A leucine on a surface loop marked the site on DNA distortion polypeptide 3, from Enterobacteriaceae, and both helices of a 65-residue minibinder rested against it. No binding measurements enter this account: every structure and every outcome was predicted.

The target sequence, which may be one domain of the protein, was: MKYLVKEFINEKYSKAVNILKDNLKEHYHVFYGVRLSEILFPTSEYGTDAFFKEFELINSVILPLVIFDFIDRKPIMVIGFEEVPGIDSLIDSGMEVVLLGKVRISGEILLG

The starting binder was: SLQETKARYAAAKANLKALVDKYEAIEDRIENGDGDLRELKREEMRTLLQVLMAIVVNVKVFIQL

This is the structural model for those sequences.
């Protein structure tokens, strides 16, 4: 049995990565396809049922673009062209989220 | 000042939203066959580049907060 290489990233996101890389200071790095559990950690006590439930939620989410500051070695912003599952967890952690998505929940578009 | 930077970020987000809305409208016209396809695809590419540069602006302003 053999495996095939698939296209990991679409043209829109690949252009975004290249343009961000070319226009930000050297210590900012752009990642695509990072799991939310790679950048967030539950605040519940380790080993508790609450901890494992919270971890499973964030471990099920794959992020679009994440901007990292390699001086502080922390993520600072998530950018997506579509809805990002787990956005509430990102906002609650103080992460800045920029959504460019054209996906709208029927009848629940909030216009500020 | 911080207040001035916050205002610039809000303006950058509003501008980005307007460009994304424009991009999506062009995609809808292409999907519906509403107009000259060659011209619409050129407009779509031009608008996408504007969206990508607006994203850069948003990141640069956010970093200053």
């Amino acid at each position: 049995m053999k495996y095939l290489v698939k296209e990991f990233i679409n043209e829109k996101y690949s252009k975004a990565v290249n343009i961000l890389k070319d226009n930000l200071k050297e210590h900012y790095h752009v990642f695509y396809g990072v799991r939310l559990s790679e950048i967030l950690f539950p605040t519940s006590e380790y080993g508790t049922d609450a901890f494992f439930k919270e971890f499973e939620l964030i471990n099920s989410v794959i992020l679009p673009l994440v901007i990292f500051d390699f001086i502080d070695r922390k993520p600072i912003m998530v950018i997506g062209f579509e809805e990002v599952p787990g956005i509430d967890s990102l906002i609650d952690s103080g992460m800045e989220v920029v959504l460019l998505g054209k996906v709208r929940i029927s009848g629940e578009i909030l216009l500020g | 000042s911080l207040q001035e930077t916050k205002a610039r970020y809000a303006a950058a987000k509003a501008n980005l939203k307007a460009l994304v809305d424009k991009y999506e409208a062009i995609e809808d016209r292409i999907e519906n066959g509403d107009g000259d396809l060659r011209e619409l695809k050129r407009e779509e590419m031009r608008t996408l580049l504007q969206v990508l540069m607006a994203i850069v602006v948003n990141v640069k302003v956010f970093i200053q907060l």

That leucine, target Leu100, met Leu16 and Val20 from the binder's first helix and Ile55 from its second. The second helix also ran along a target helix bearing Ile19, Leu20 and Asn23, and ended near target Tyr28, Ile76 and Met77. Binder Tyr9 formed a hydrogen bond to target Glu96.

Trial 1 combined V56L and V59F in the second helix and ranked about level with the start, which remained the best design so far. Binder Leu56 kept target Leu20 but exchanged Ile19 and Asn23 for Leu24, while position 59 moved from target Leu24 to Met77. The binder shifted, adding contacts with target Asn23 and Val98 but separating its Tyr9 from Glu96 and its Leu16 from Leu100. The larger side chains seem to have traded one fit for a comparable one.

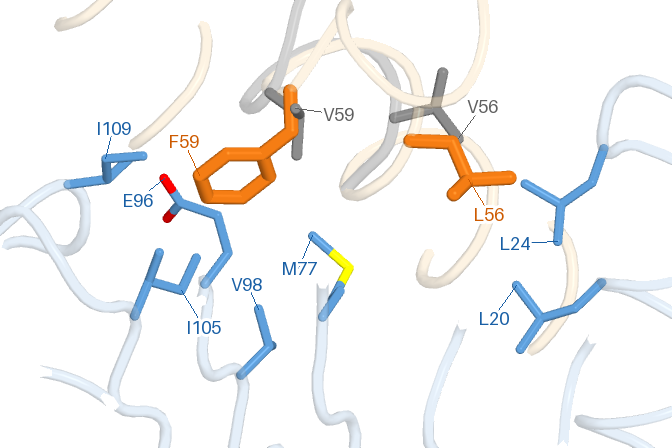
V56L and V59F near target Leu20, Leu24 and Met77, with the old binder laid onto the new pose, old side chains in gray, new ones in orange and target residues in blue. In every panel, a dashed line is a polar contact in that particular model; the text counts only contacts that most of the models share.

Trial 2, with E24Q and F62Y, came out behind the start in the prediction. Binder Glu24 had only grazed the target loop from Leu100 to Lys102, whereas Phe62 had lain against target Ile76, Met77 and Glu96. The variant could not be placed reliably. An added hydroxyl may be awkward in that partly nonpolar spot, but the two substitutions were not separated.

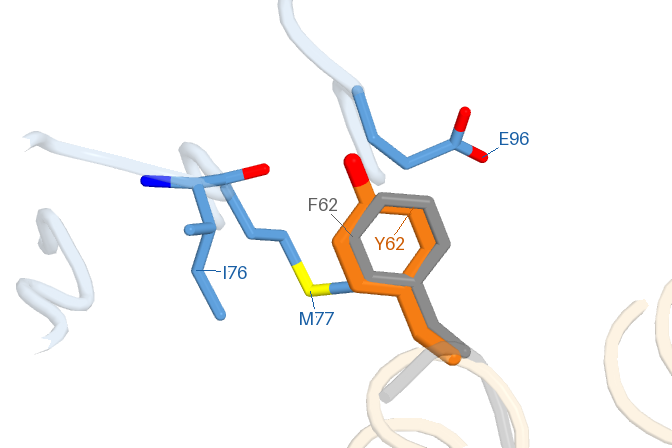
F62Y beside target Ile76, Met77 and Glu96, with the variant laid onto the earlier design's pose.

With L16V in trial 3, predicted affinity decreased. Leu16 had reached from the binder's first helix to target Leu100, and the valine variant gave no dependable model of the complex. Valine is shorter and less favorable in a helix, and either property could have contributed.

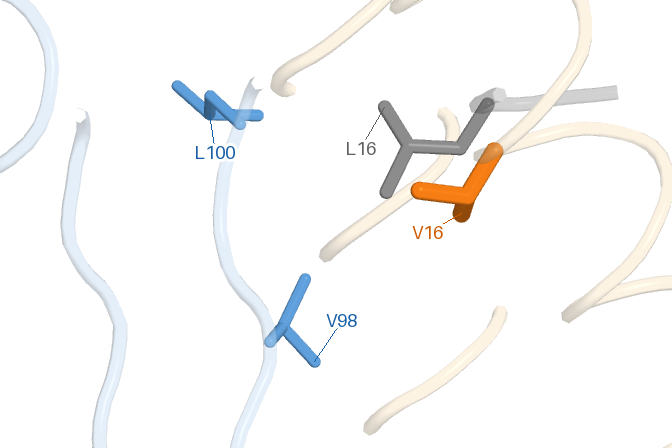
L16V beside target Val98 and Leu100.

Trial 4 introduced I55L, which ranked far higher and became the best design so far. Binder Leu55 kept the isoleucine's contacts with target Ile79 and Leu100 and also reached Leu20. Elsewhere, binder Lys60 gained target Leu24, while Leu48 lost target Lys12 and Val56 lost target Leu20. Leucine is the same size as isoleucine but branches farther from the backbone, a shape that probably fitted better between the target's helix, strand and loop.

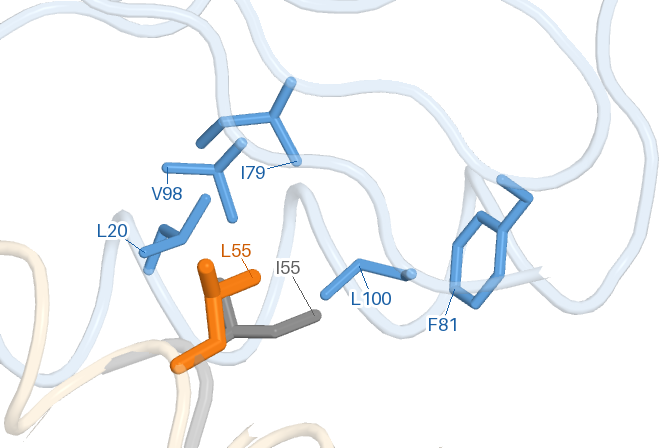
I55L among target Leu20, Ile79 and Leu100.

In trial 5, Y9I and D28S were added to the I55L design, and the variant was predicted to bind far more weakly. Binder Tyr9 had lain against target Glu96 and hydrogen-bonded to it, and binder Asp28 had formed a salt bridge with target Lys102. Neither replacement held a lasting contact. The first helix thus lost polar attachments toward both ends, though their shares of the cost are unknown.

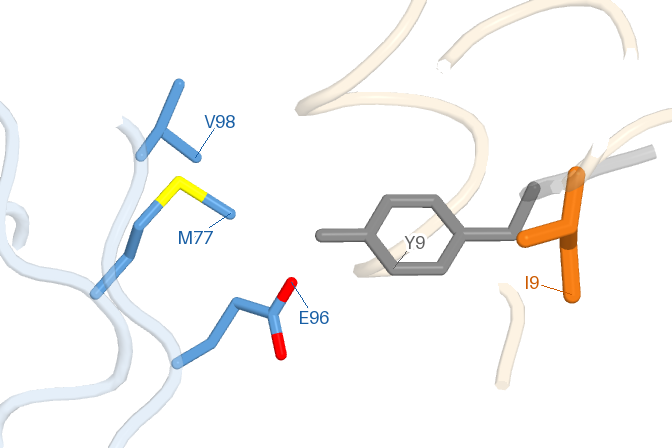
Y9I near target Met77, Glu96 and Val98.

E24D, in trial 6, left predicted affinity about unchanged and was not carried forward. In the I55L design, binder Glu24 touched target Gly101 and Lys102 and hydrogen-bonded to the Lys102 backbone. The shorter aspartate kept the packing and the negative charge without that bond, which suggests that the bond itself was dispensable.

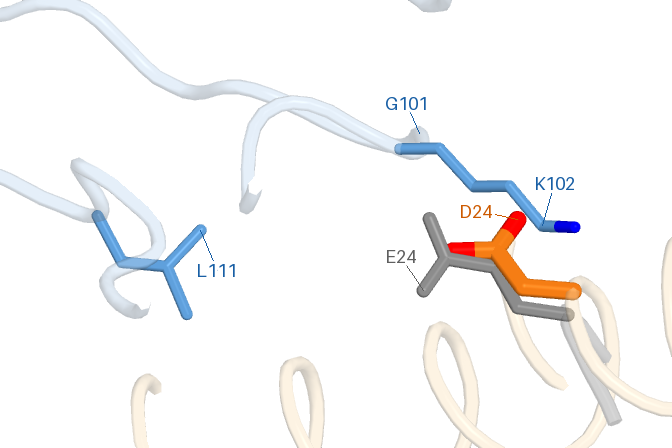
E24D next to target Gly101 and Lys102.

Trial 7 tested V51F, and it came out far behind in the prediction. Val51, on the binder's second helix, had made only glancing contact with target Leu100, and no trustworthy pose emerged with phenylalanine. A light contact need not mean spare room, and the ring was probably too bulky here.

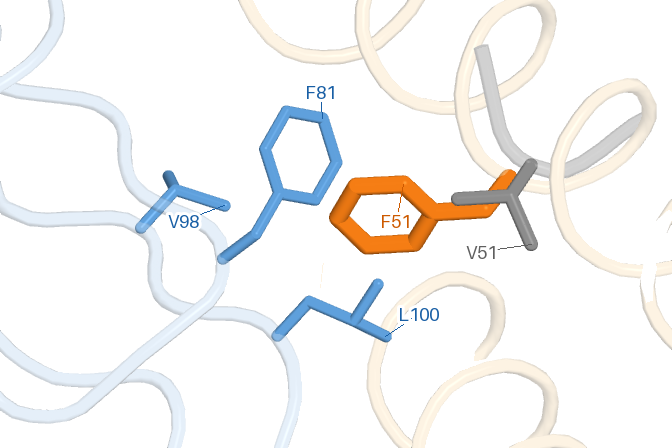
V51F near target Phe81, Val98 and Leu100.

The V56S variant of trial 8 ranked lower than the I55L design. Binder Val56 had rested on Ile19 and Asn23 of the target helix, and serine retained only Asn23. Binder Lys60 also lost target Leu24 and Phe62 lost target Ile76, although Leu48 regained target Lys12. A small polar side chain appears to have covered this stretch of helix less well.

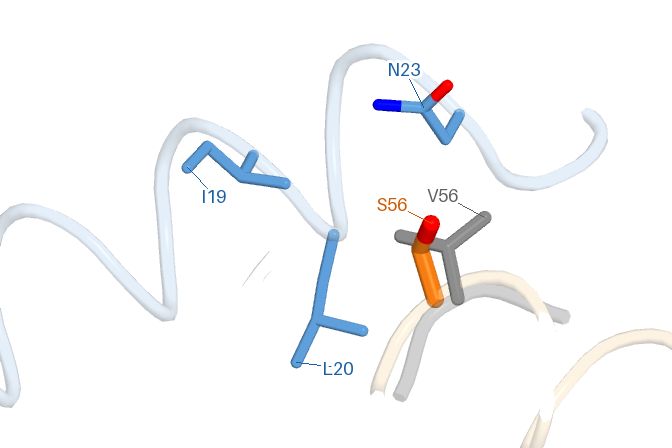
V56S facing target Ile19, Leu20 and Asn23.

Trial 9 paired Y9H with E24R, and predicted affinity decreased. Binder His9 scarcely reached target Glu96 and lacked the tyrosine's hydrogen bond. Binder Arg24 still lay against target Gly101 and Lys102, with its hydrogen bond moved to the Gly101 backbone, and binder Glu31 gained a salt bridge to Lys102. The clearer contact loss was at position 9, but this trial alone could not assign the cost.

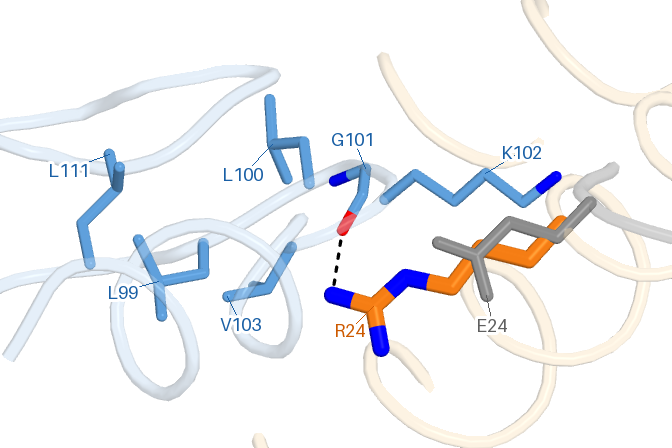
E24R along target Leu100, Gly101, Lys102 and Val103.

In trial 10, the L55Y variant was predicted to bind much more weakly. Binder Leu55 had sat among target Leu20, Ile79 and Leu100, and with tyrosine the binder's placement became uncertain. This nonpolar pocket had already distinguished two isomers, so it plausibly had neither space for a ring nor a partner for a hydroxyl.

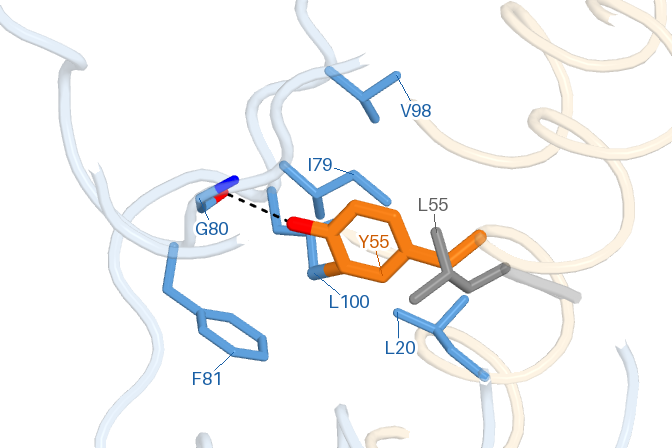
L55Y among target Leu20, Ile79, Phe81 and Leu100.

Y9E and I63Y came together in trial 11 and ranked far lower. Binder Tyr9 had engaged target Glu96, and binder Ile63 had lain against target Tyr28 and Ile76. The new complex was too uncertain to show what replaced those contacts. Glutamate may have been repelled by Glu96, tyrosine may have crowded the end of the second helix, or both.

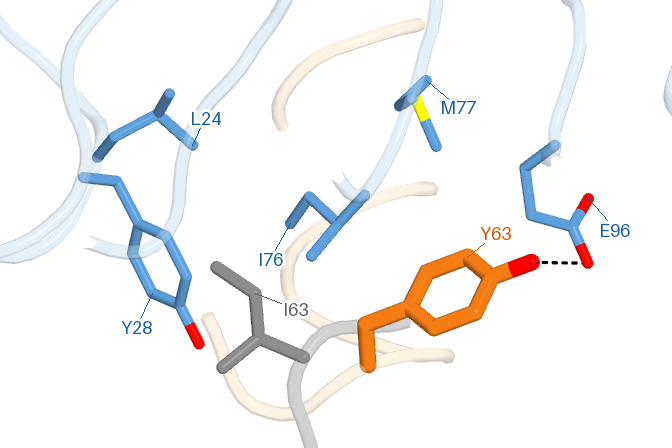
I63Y near target Leu24, Tyr28 and Ile76.

Trial 12 made the substitution V56A, and predicted affinity decreased sharply. Like serine, alanine kept target Asn23 and lost Ile19, and binder Lys60 again parted from target Leu24. Both results point to a need for nonpolar bulk at position 56, although the contacts do not explain why alanine fared worse than serine.

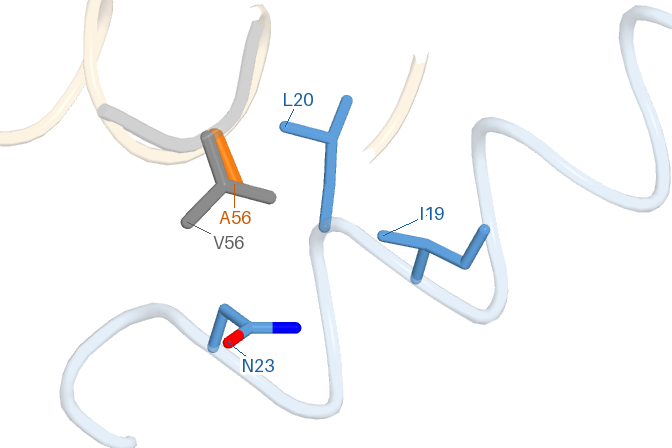
V56A facing target Ile19, Leu20 and Asn23.

With I63L, trial 13 came out far behind the best design so far in the prediction. Binder Leu63 touched target Tyr28 and Ile76 just as isoleucine had, and the only loss was between neighboring binder Phe62 and target Ile76. Isoleucine's shape may have supported the local packing, but so small a change in contacts hardly accounts for so large a drop.

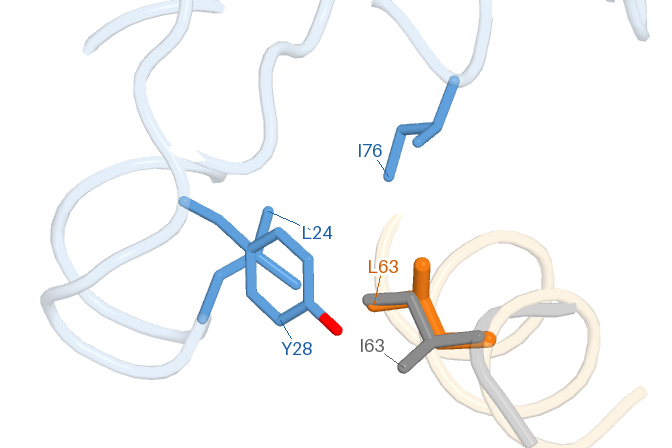
I63L beside target Leu24, Tyr28 and Ile76.

Trial 14 carried F62H and ranked lower. Histidine kept target Met77 and Glu96 but replaced the packing against Ile76 with a hydrogen bond to its backbone, and binder Val56 lost target Ile19. The new bond apparently did not repay the loss of a larger, nonpolar ring against the target strand.

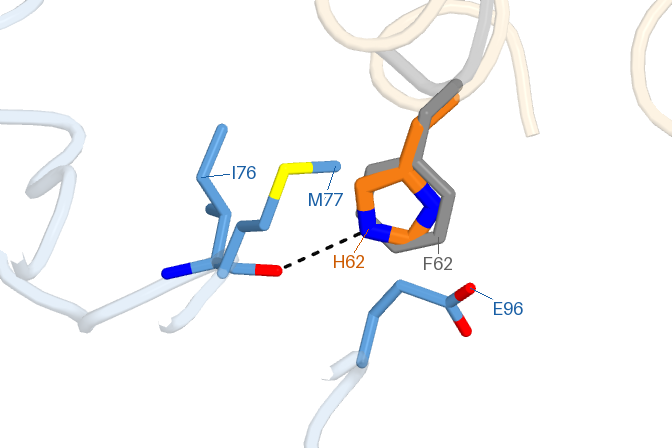
F62H beside target Ile76, Met77 and Glu96.

Y9H on its own, in trial 15, was predicted to bind more weakly than the I55L design. Binder His9 again only brushed target Glu96, with no changes elsewhere. Histidine was probably too short to stand in for the tyrosine's ring and hydroxyl. This substitution could therefore have been enough to explain trial 9.

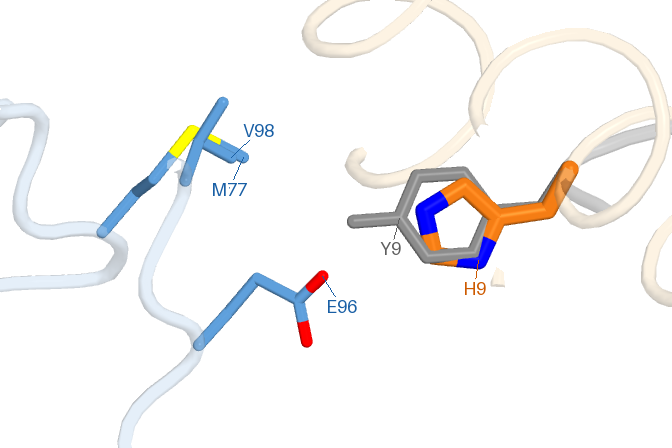
Y9H near target Met77, Glu96 and Val98.

In trial 16, E24K brought a large decrease in predicted affinity. Binder Lys24 kept target Gly101 but lost both the packing and the backbone hydrogen bond with Lys102, while binder Val56 regained target Leu20. Repulsion between the lysines is plausible, yet charge alone seems insufficient as a reason. Arginine had kept hold of this loop in trial 9, with no obvious cost beyond that of Y9H.

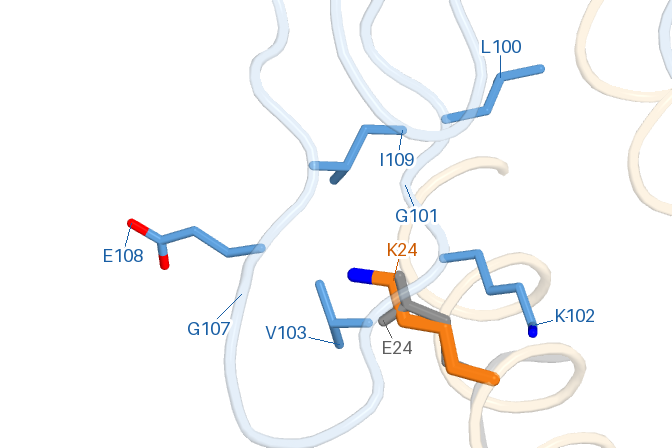
E24K along target Leu100, Gly101, Lys102 and Val103.

Trial 17 introduced L48E, which came out ahead in the prediction and joined I55L in the best design so far. Binder Leu48 had touched target Phe81. In a shifted pose, the glutamate lay against target Arg104 and Ile105 and hydrogen-bonded to both the backbone and side chain of Ser106. Binder Lys13 gained a salt bridge with target Glu96, and binder Tyr23 settled against target Lys102 and Val103. In exchange, binder Glu27 lost its salt bridge to target Lys12, and Met45 and Leu52 left target Lys15. A carboxylate suits a loop offering hydrogen-bond donors and a nearby positive charge, though the gain may have come from the whole rearrangement.

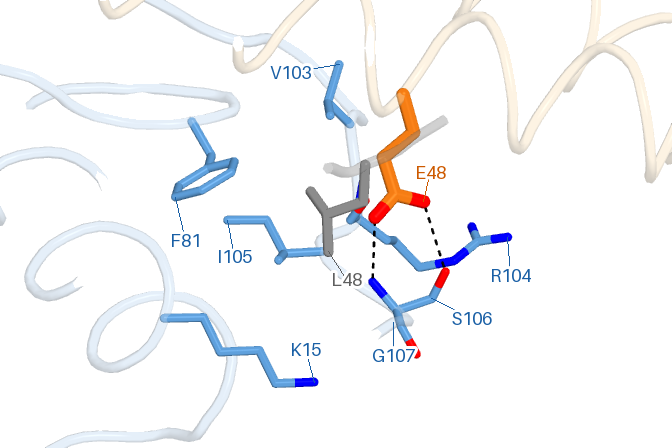
L48E with target Phe81, Arg104, Ile105 and Ser106.

Trial 18 added E27D and M53Q to that design, and the variant was predicted to bind more tightly, so both were kept. Binder Glu27 had by then paired with target Arg104, and aspartate preserved the salt bridge. Position 53 had no persistent target contact before or after, and binder Lys60 lost its packing against target Asn23. These contacts do not explain the gain, and neither substitution can be credited alone.

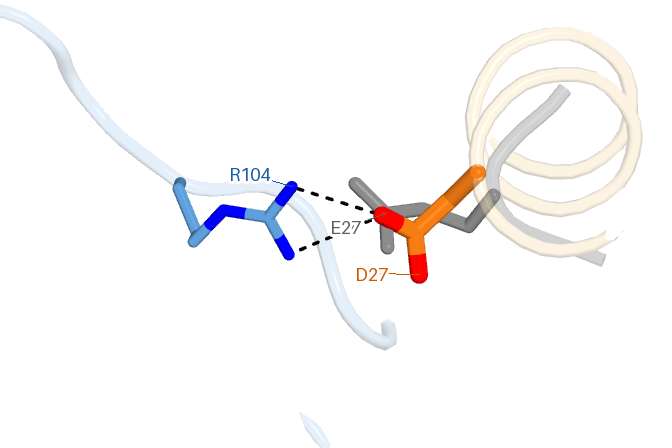
E27D beside target Arg104.

Trial 19 combined E24Y with L55V and ranked far lower than the trial 18 design. Binder Glu24 had hydrogen-bonded to the backbone of target Lys102, and binder Leu55 had spanned target Leu20 and Leu100. No reliable arrangement was found for the variant. Valine branches near the backbone like the original isoleucine and is shorter, so it may have underfilled the pocket, but the tyrosine could also have been responsible.

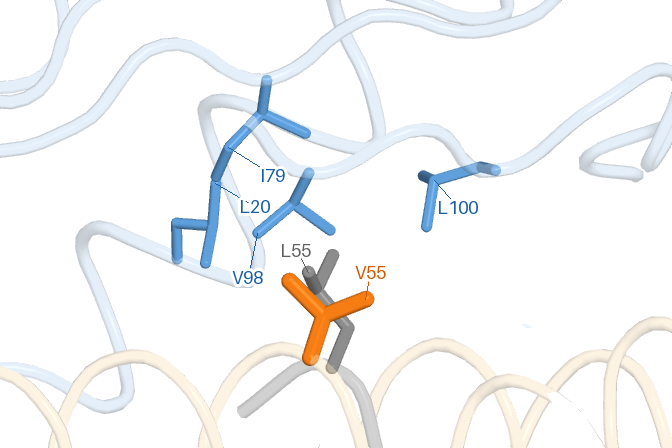
L55V among target Leu20, Ile79, Val98 and Leu100.

The best design overall was that of trial 18, carrying E27D, L48E, M53Q and I55L. It ranked far higher than the start, and its interface was predicted with confidence.

Its sequence was: SLQETKARYAAAKANLKALVDKYEAIDDRIENGDGDLRELKREEMRTELQVLQALVVNVKVFIQL

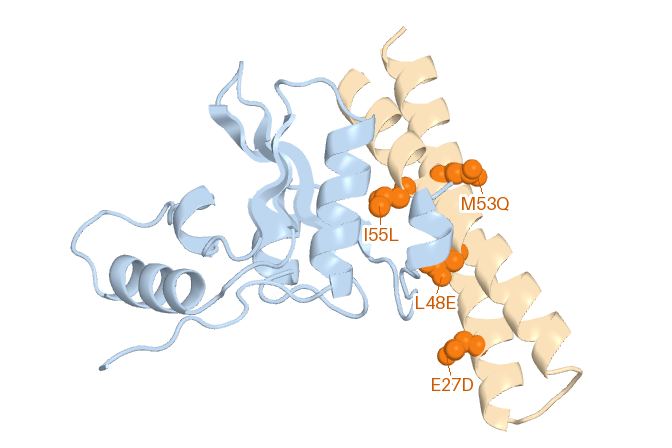
The final complex, with the target in pale blue, the binder in pale orange and the side chains that differ from the start as orange spheres.

The predictions favored a closely fitted nonpolar face on the binder's second helix. Leucine was the preferred side chain at 55, between target Leu20 and Leu100. Valine did better than smaller residues at 56, along the target helix, and Phe62 and Ile63 suited the patch formed by target Tyr28, Ile76 and Met77. On the first helix, leucine outranked valine at 16, against target Leu100. Shape mattered at each position separately, since the same exchange of isoleucine for leucine helped greatly at 55 and hurt greatly at 63.

Around that face, the predictions favored tyrosine at binder position 9 for target Glu96, and acidic side chains toward the target loop from Lys102 to Ser106. These were glutamate at 48 and either glutamate or aspartate at 24. Binder Asp27 and Glu44 also paired with target Arg104 in the final model, though their individual worth was not tested. The substitutions to avoid, by these predictions, were aromatic rings at 51 or 55, small residues at 56, histidine at 9 or 62, and lysine at 24.